The target was a bacterial HEAT repeat domain-containing protein: MNTELAIQFLENHQPMPSDEDLSEKLIQTYDEIRRHFLKVPDKRCISLFLNSFGNIDGFGVYQLVEDVILQFQKEDVIPILIKTLKSDYYSVRYWCAMISANYPSLELLSTLKNLLYEDDFDIKAASLTSLSMYKFEETVEILKKYIEYEIDEELNADAKNILLTFK

The starting binder was a nanobody: EVQLVESGGGLVQAGGSLRLSCAASGSISSALTMGWYRQAPGKQRVVVASITSGGSAIYSNSVKGRFTISRDNAKNTVYLQMNSLKPEDTAVYYCWLLTEDSVWYWGQGTQVTVSS

Folding the sequences together gives this model.
């Protein structure tokens, strides 16, 4: 695997096809590229991977992408997450919300807060999971307002339970 | 050819429980991720749960709090404990496994039927 070919592959899949249209060969090549950047890190891959997520889970590969991202300094990752959490692509927002659990920061609070008000349960749940790692006073206020808004019993209970861990 | 074989499916009343398991029919390299999806007749397959070798699990919304995925890394075996079953959980459940060598294995499926 060559770094420039790996970059080109990712550039051509922003995002990857949905799992319904995803061939085993295509996701196998994607996983080989993920493994390549684990061995030979290159900052260009951060934005490319974070914008690559197709619907829904890439046959279990998208769960593994955060290992590549975690090799970089948070200062290189957080600005990109701010953008991808606003993506028009559902799976980009979902997987980047999950990855954001690794980057507790005031900079990401606004974008994670906005995800709590989307119509999709799984996006809201992913944002709550990440916010549980964001042990700031500002997060407490975000969760308190969300609890007053959210009518889904499971999400509401999850938010209350998270708030209890902020002691 | 090596295939994954599911077991533990069957007919159960709403509110009941089932435990699915899935193991390879032969020798495979170590698994990175393992999981379950389900497919009801005439519908798209839906992700149920997946788990990494480190034990990190994700669940679809429809099963959170009711289903628990687990794995035995030494046996390359994945389990799905299904509690508080509902008629909408009726489907063929397929396991899958991704190896360290970037090879996917897919199960043949096991029927789960939940009667009201």
């Amino acid at each position: 695997m060559n770094t420039e070919l790996a970059i080109q592959f990712l550039e051509n899949h922003q995002p990857m096809p949905s799992d319904e249209d995803l061939s085993e060969k295509l996701i196998q090549t994607y996983d080989e590229i993920r493994r390549h950047f684990l061995k030979v890190p290159d900052k260009r891959c951060i934005s490319l991977f974070l914008n690559s997520f197709g619907n829904i889970d890439g046959f279990g590969v998208y769960q593994l992408v955060e290992d590549v991202i975690l090799q970089f300094q948070k200062e290189d990752v957080i600005p990109i997450l701010i953008k991808t959490l606003k993506s028009d692509y559902y799976s980009v927002r979902y997987w980047c919300a999950m990855i954001s659990a690794n980057y507790p920061s005031l900079e990401l609070l606004s974008t994670l807060k906005n995800l709590l008000y989307e119509d999709d349960f799984d996006i809201k749940a992913a944002s709550l999971t990440s916010l549980s790692m964001y042990k700031f006073e500002e997060t407490v206020e975000i969760l308190k307002k969300y609890i007053e808004y959210e009518i889904d019993e499971e999400l509401n209970a999850d938010a209350k339970n998270i708030l209890l861990t902020f002691k | 050819e090596v295939q994954l074989v599911e077991s533990g499916g069957g007919l159960v009343q709403a509110g009941g429980s089932l435990r699915l398991s899935c193991a390879a029919s032969g020798s495979i390299s170590s698994a990175l991720t393992m999981g379950w999806y389900r497919q009801a007749p005439g519908k798209q397959r839906v992700v149920v749960a997946s788990i990494t070798s480190g034990g990190s699990a994700i669940y679809s919304n429809s099963v959170k709090g009711r289903f628990t995925i687990s794995r035995d890394n030494a046996k390359n075996t994945v389990y799905l404990q299904m509690n508080s079953l509902k008629p909408e959980d009726t489907a063929v459940y397929y396991c899958w496994l991704l190896t360290e060598d970037s090879v996917w294995y897919w199960g043949q499926g096991t029927q789960v039927t939940v009667s009201s």

Residues are numbered sequentially along each chain, rather than by an antibody scheme. The target's site was largely helical, with polar residues such as D31, R35 and Q63 alongside hydrophobic V61, L64 and W95, and a loop bearing D57, F59 and G60. All structures and binding effects here were computed, and would need experiments to confirm them.

## Mutant 1: L32D

The nanobody's L32, in CDR1, packed against target L64. After L32D, predicted binding fell sharply. No reliable bound structure emerged, perhaps because a charged carboxylate is a poor partner for leucine.

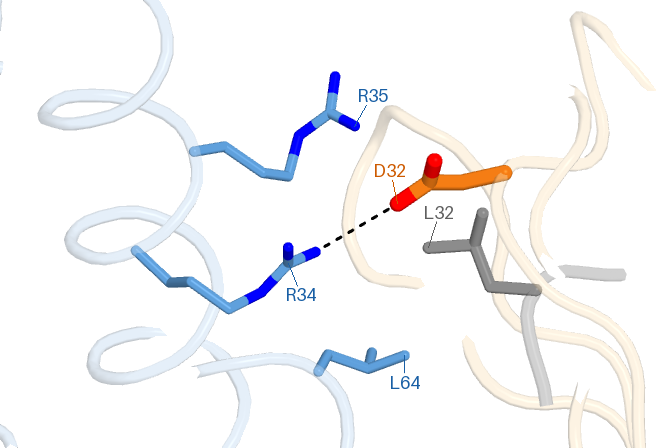
L32D near target R34, R35 and L64, with the old side chain gray, the new one orange and target residues blue. Throughout, dashed lines are the polar contacts of just the one model drawn; some don't hold up in repeat predictions, and the text doesn't count them.

## Mutant 2: L98I

In CDR3, L98 grazed target F59, V61 and L64. L98I undermined the modelled interaction. Isoleucine brushed target D31, F59 and V61, and the nanobody's W104 lost its hydrogen bond to the target's F59 backbone. Branching near the backbone may have fitted poorly.

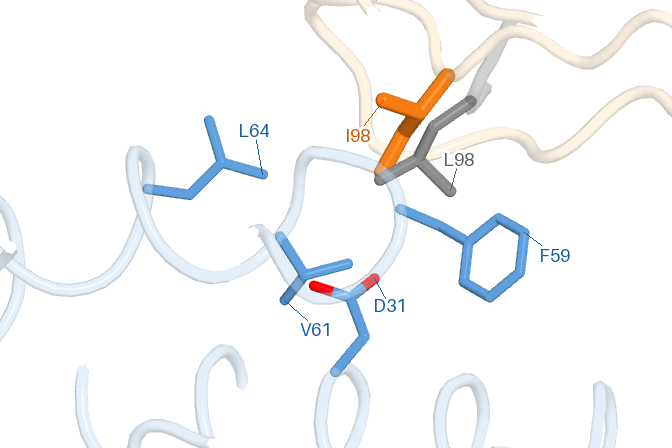
L98I with target D31, F59, V61 and L64.

## Mutant 3: T99Y/E100W/D101I

Consider T99Y/E100W/D101I, in CDR3, where T99 and D101 brushed target R35 and the E100 backbone hydrogen-bonded to it. Relative to the working design, predicted affinity was much lower. The complex could not be modelled with confidence. Trading polar and acidic groups for bulky hydrophobic ones may be costly beside arginine, but no substitution could be singled out.

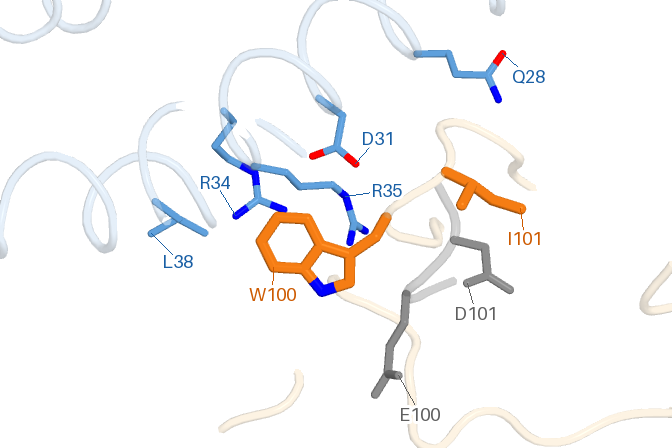
D101I and E100W, overlaid on the earlier pose, near target D31, R34 and R35.

## Mutant 4: L32F/D101E/W104Y

The nanobody's L32 met target L64, and its D101 grazed target R35. W104, in CDR3, lay against target I27, Q28, F59 and V61 and hydrogen-bonded to the F59 backbone. Computed binding after L32F/D101E/W104Y was greatly reduced, leaving no dependable pose. Tyrosine's smaller ring might cover that broad patch less well, though the other substitutions could have contributed.

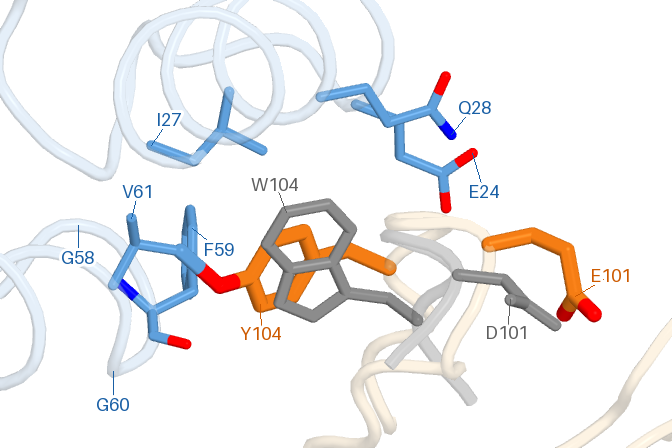
W104Y and D101E with target I27, Q28, F59 and V61.

## Mutant 5: L98R

This substitution replaced the CDR3 leucine lightly touching target F59, V61 and L64. L98R severely undermined the predicted interaction, and the binder's placement became uncertain. Although target D31 offered an opposite charge, arginine may have been too long, or repelled by target R34 and R35.

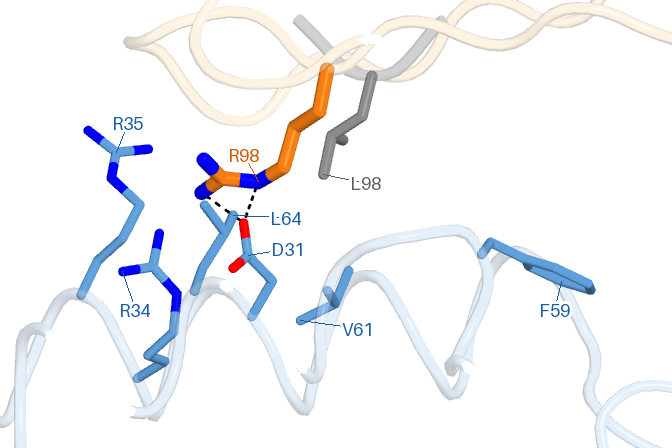
L98R with target D31, R34, R35 and F59.

## Mutant 6: L32D/L98V/E100G

Take L32D/L98V/E100G. The nanobody's L32 rested on target L64, its L98 skimmed target F59, V61 and L64, and its E100 backbone bonded to target R35. Expected affinity dropped far below the working design's, with no credible pose. L32D had done as much alone, so little could be learned about the other substitutions.

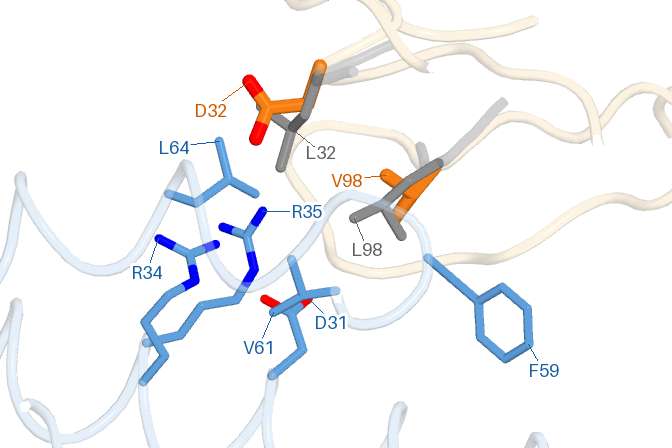
L32D and L98V near target R35, F59, V61 and L64.

## Mutant 7: L32W/L98W/S102E

The nanobody's L32 and L98 both reached target L64, while S102, in CDR3, hydrogen-bonded to target D31 and R35. Predicted binding after L32W/L98W/S102E was much weaker, and no trustworthy complex resulted. The tryptophans may have crowded the interface, or glutamate may have repelled target D31.

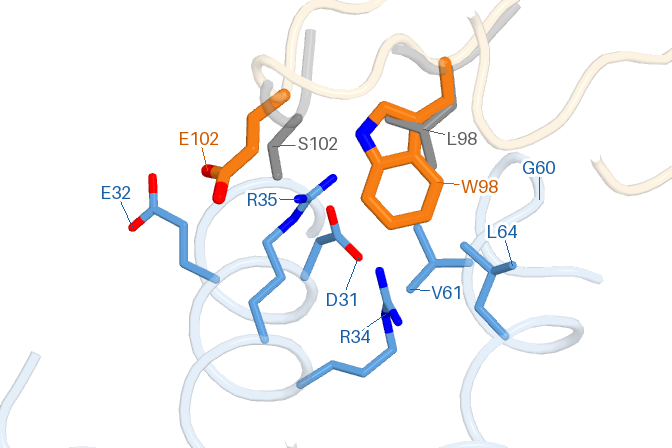
L98W and S102E, overlaid on the earlier pose, near target D31, R35 and L64.

## Mutant 8: E100F

The nanobody's E100 hydrogen-bonded to target R35 through its backbone. With E100F, the modelled interaction was badly undermined and the pose unresolved. Phenylalanine has the same backbone groups, so that bond offered no simple explanation. Glutamate's charge or its effect on loop shape may have mattered.

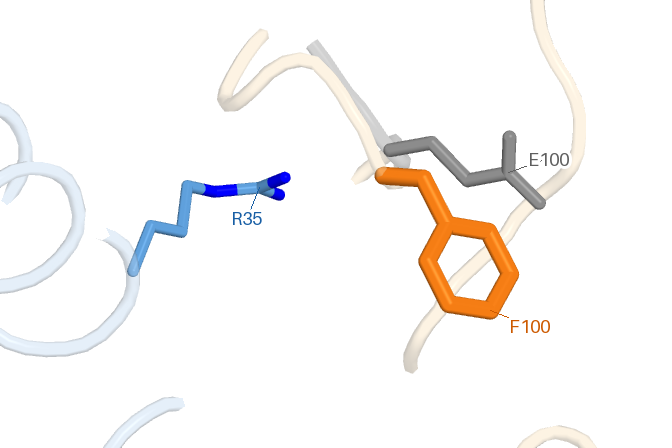
E100F, overlaid on the earlier pose, beside target R35.

## Mutant 9: L98N

Consider L98N, again replacing the leucine at the edge of target F59, V61 and L64. Predicted affinity rose greatly, and this became the working design.

Asparagine hydrogen-bonded to target D31. Elsewhere, the nanobody's T33 and R45 bonded to the backbones of target F59 and D19, respectively, and its Y37 packed on F59. Meanwhile, its S102 lost the bond to target D31, W104 lost the bond to F59, and W96 left G60. A compact, neutral amide probably suited this charged neighborhood better than leucine, isoleucine or arginine. Losing the W104 bond here also made it a doubtful explanation for mutant 2.

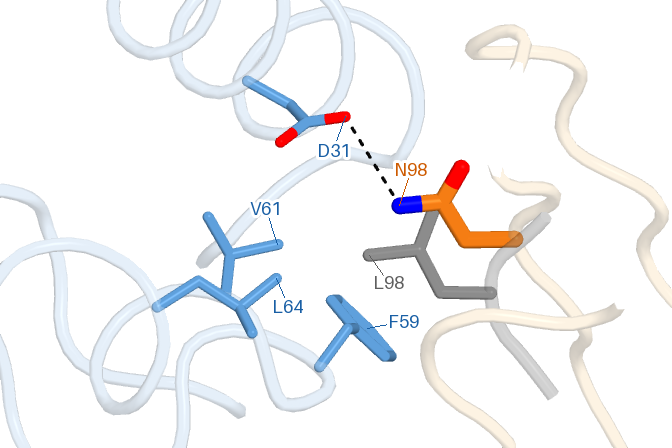
L98N with target D31, F59, V61 and L64.

## Mutant 10: S56G

In CDR2, S56 only skimmed target Q63. Predicted binding after S56G was essentially unchanged, and the working design stayed. Glycine was equally peripheral, suggesting that the hydroxyl contributed little.

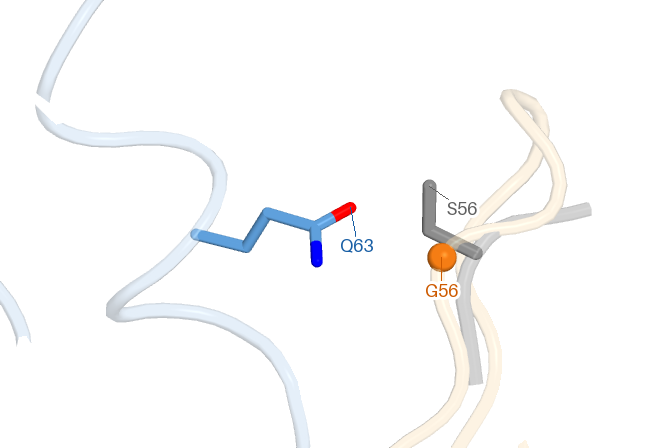
S56G beside target Q63.

## Mutant 11: S56P

S56P replaced the same serine bordering target Q63. It left the computed interaction about as strong and was not kept. Proline still grazed Q63. The nanobody's T52 and I58 gained packing on target G60 and D57, respectively, while its Y37 and V47 lost packing on F59 and D57. These shifts may have cancelled out.

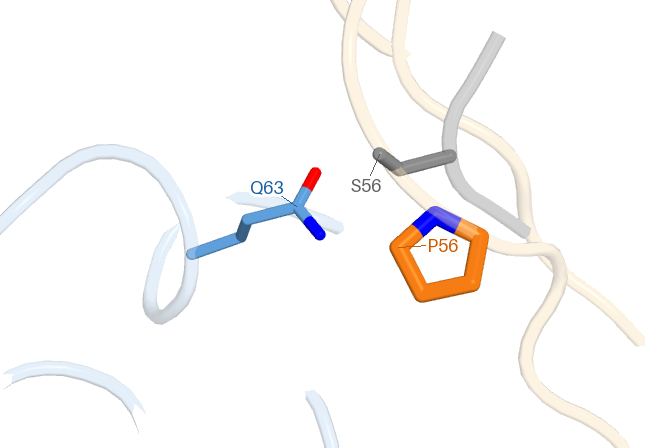
S56P beside target Q63.

## Mutant 12: I58R

Consider I58R, at a CDR2 isoleucine that leaned on target W95. Predicted affinity was raised, making this the working design. Arginine packed on target I56 and W95 and formed a salt bridge with D57. The nanobody's V47 also gained packing on target F59, though its W106 lost a hydrogen bond to target Q28. Arginine probably suited this mixed surface because its long chain preserved packing while its tip paired with the acid.

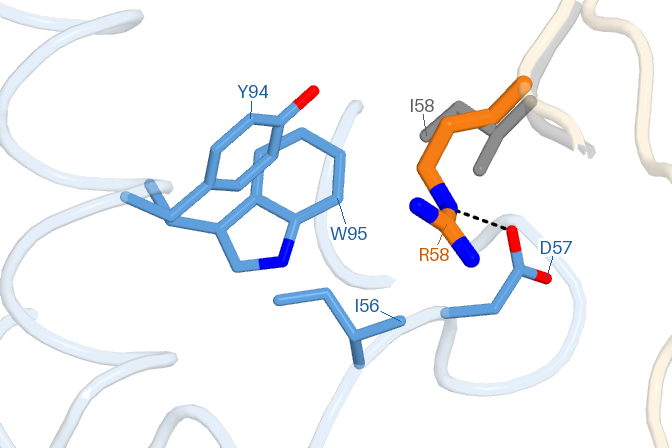
I58R with target I56, D57, Y94 and W95.

## Mutant 13: T33V/T52I/S102G

In CDR1, T33 packed on target G60 and L64 and hydrogen-bonded to the F59 backbone. T52, in CDR2, rested on target Q63, and S102, in CDR3, lay against and bonded to target R35. Modelled binding after T33V/T52I/S102G improved, and all three were carried forward.

V33 and I52 kept their packing partners, although valine gave up the hydrogen bond, and G102 merely brushed target R35. The nanobody's N98 now bonded to R35, its W106 regained target Q28, and its R45 packed on target F59. Glycine may have made room for N98 to reach R35, but the credit could not be divided.

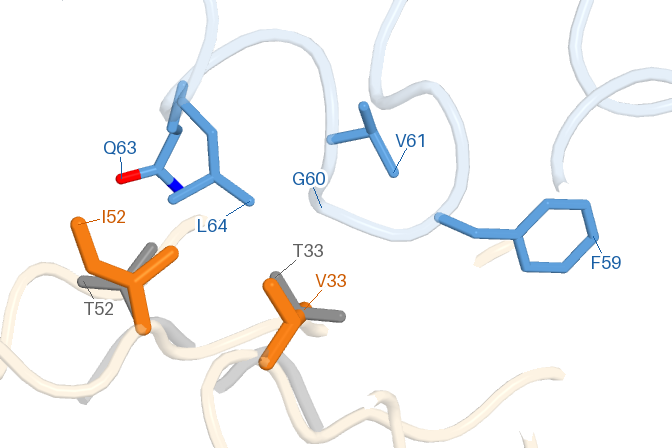
T33V and T52I with target F59, G60, Q63 and L64.

## Mutant 14: S50Y

In the working design, S50 of CDR2 hydrogen-bonded to target D57. S50Y strongly undermined the predicted interaction. Tyrosine packed on target D57 and G60 without that bond. The nanobody's V33 lost target L64, and its R58 lost target I56 and W95, suggesting that the ring wedged its neighbors away.

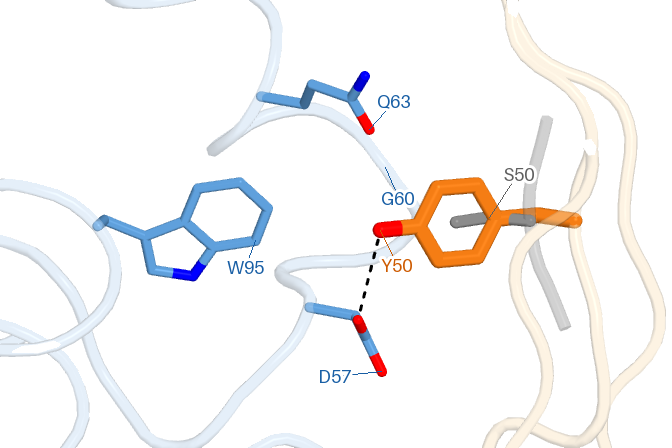
S50Y with target D57, G60, Q63 and W95.

## Mutant 15: G102K

Take G102K, at the CDR3 glycine just touching target R35. Computed affinity was far below the working design's. Lysine packed on R35, and the nanobody's N61 bonded to target D122, but its L32 lost target L64 and its W106 lost the bond to target Q28. Added bulk and positive charge beside arginine probably disturbed the fit.

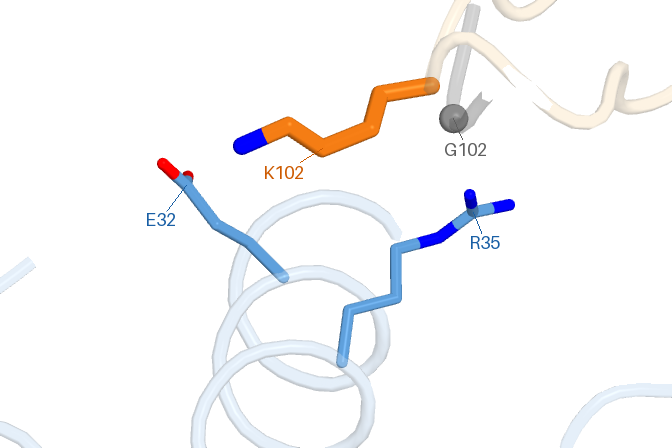
G102K with target E32 and R35.

## Mutant 16: I52V

The nanobody's I52 packed on target Q63. Predicted binding after I52V was about the same, so isoleucine stayed. Valine reached both Q63 and L64 on the target, suggesting that either branched side chain sufficed.

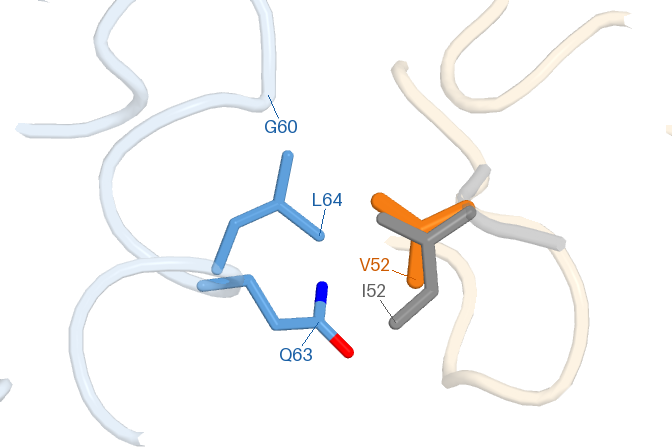
I52V with target G60, Q63 and L64.

## Mutant 17: D101E

In CDR3, D101 made only glancing contact with target R35. D101E left the expected interaction undisturbed and was not adopted. Glutamate kept the charge and the marginal contact. This pointed toward L32F or W104Y as the trouble in mutant 4, although the background had since changed.

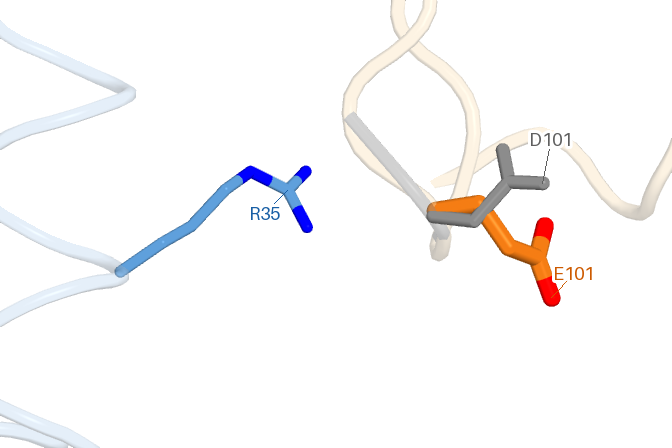
D101E beside target R35.

## The final design

The best design overall was mutant 13, carrying T33V/T52I/I58R/L98N/S102G. It was predicted to bind far better than the starting nanobody, with a confidently modelled interface.

Its sequence was: EVQLVESGGGLVQAGGSLRLSCAASGSISSALVMGWYRQAPGKQRVVVASIISGGSARYSNSVKGRFTISRDNAKNTVYLQMNSLKPEDTAVYYCWLNTEDGVWYWGQGTQVTVSS

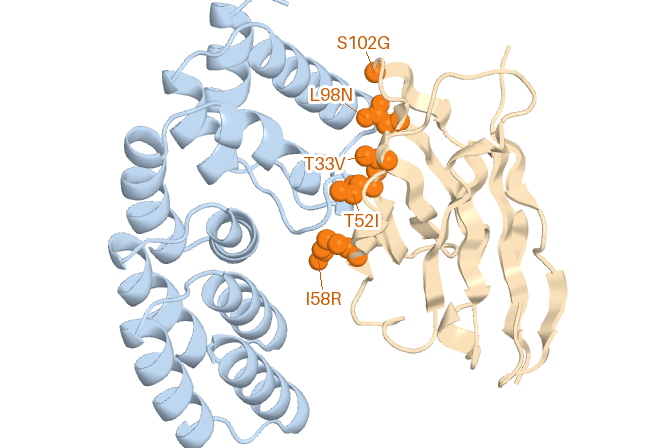
The final complex, with the target pale blue, the binder pale orange and side chains differing from the start as orange spheres.

## What this target wanted

The predictions favored hydrophobic cover over target F59, supplied by the nanobody's Y37, V47, W96, W104 and W106, although none was varied alone. Binder L32 and V33 covered target L64, and aspartate at binder position 32 was strongly disfavored.

Around target D31 and R35, they favored a compact amide at binder position 98, the largest gain, together with backbone hydrogen bonds from positions 99 and 100 and a small residue at 102. Things to avoid were isoleucine or arginine at 98, phenylalanine in place of E100, and lysine at 102.

Near target D57, they favored a small hydrogen-bonding serine at binder position 50 over a bulky ring, and an arginine at 58 that could pair with the acid while packing on target I56 and W95. There was more freedom at binder positions 52, which accepted isoleucine or valine, 56, which accepted serine, glycine or proline, and 101, which accepted either acid.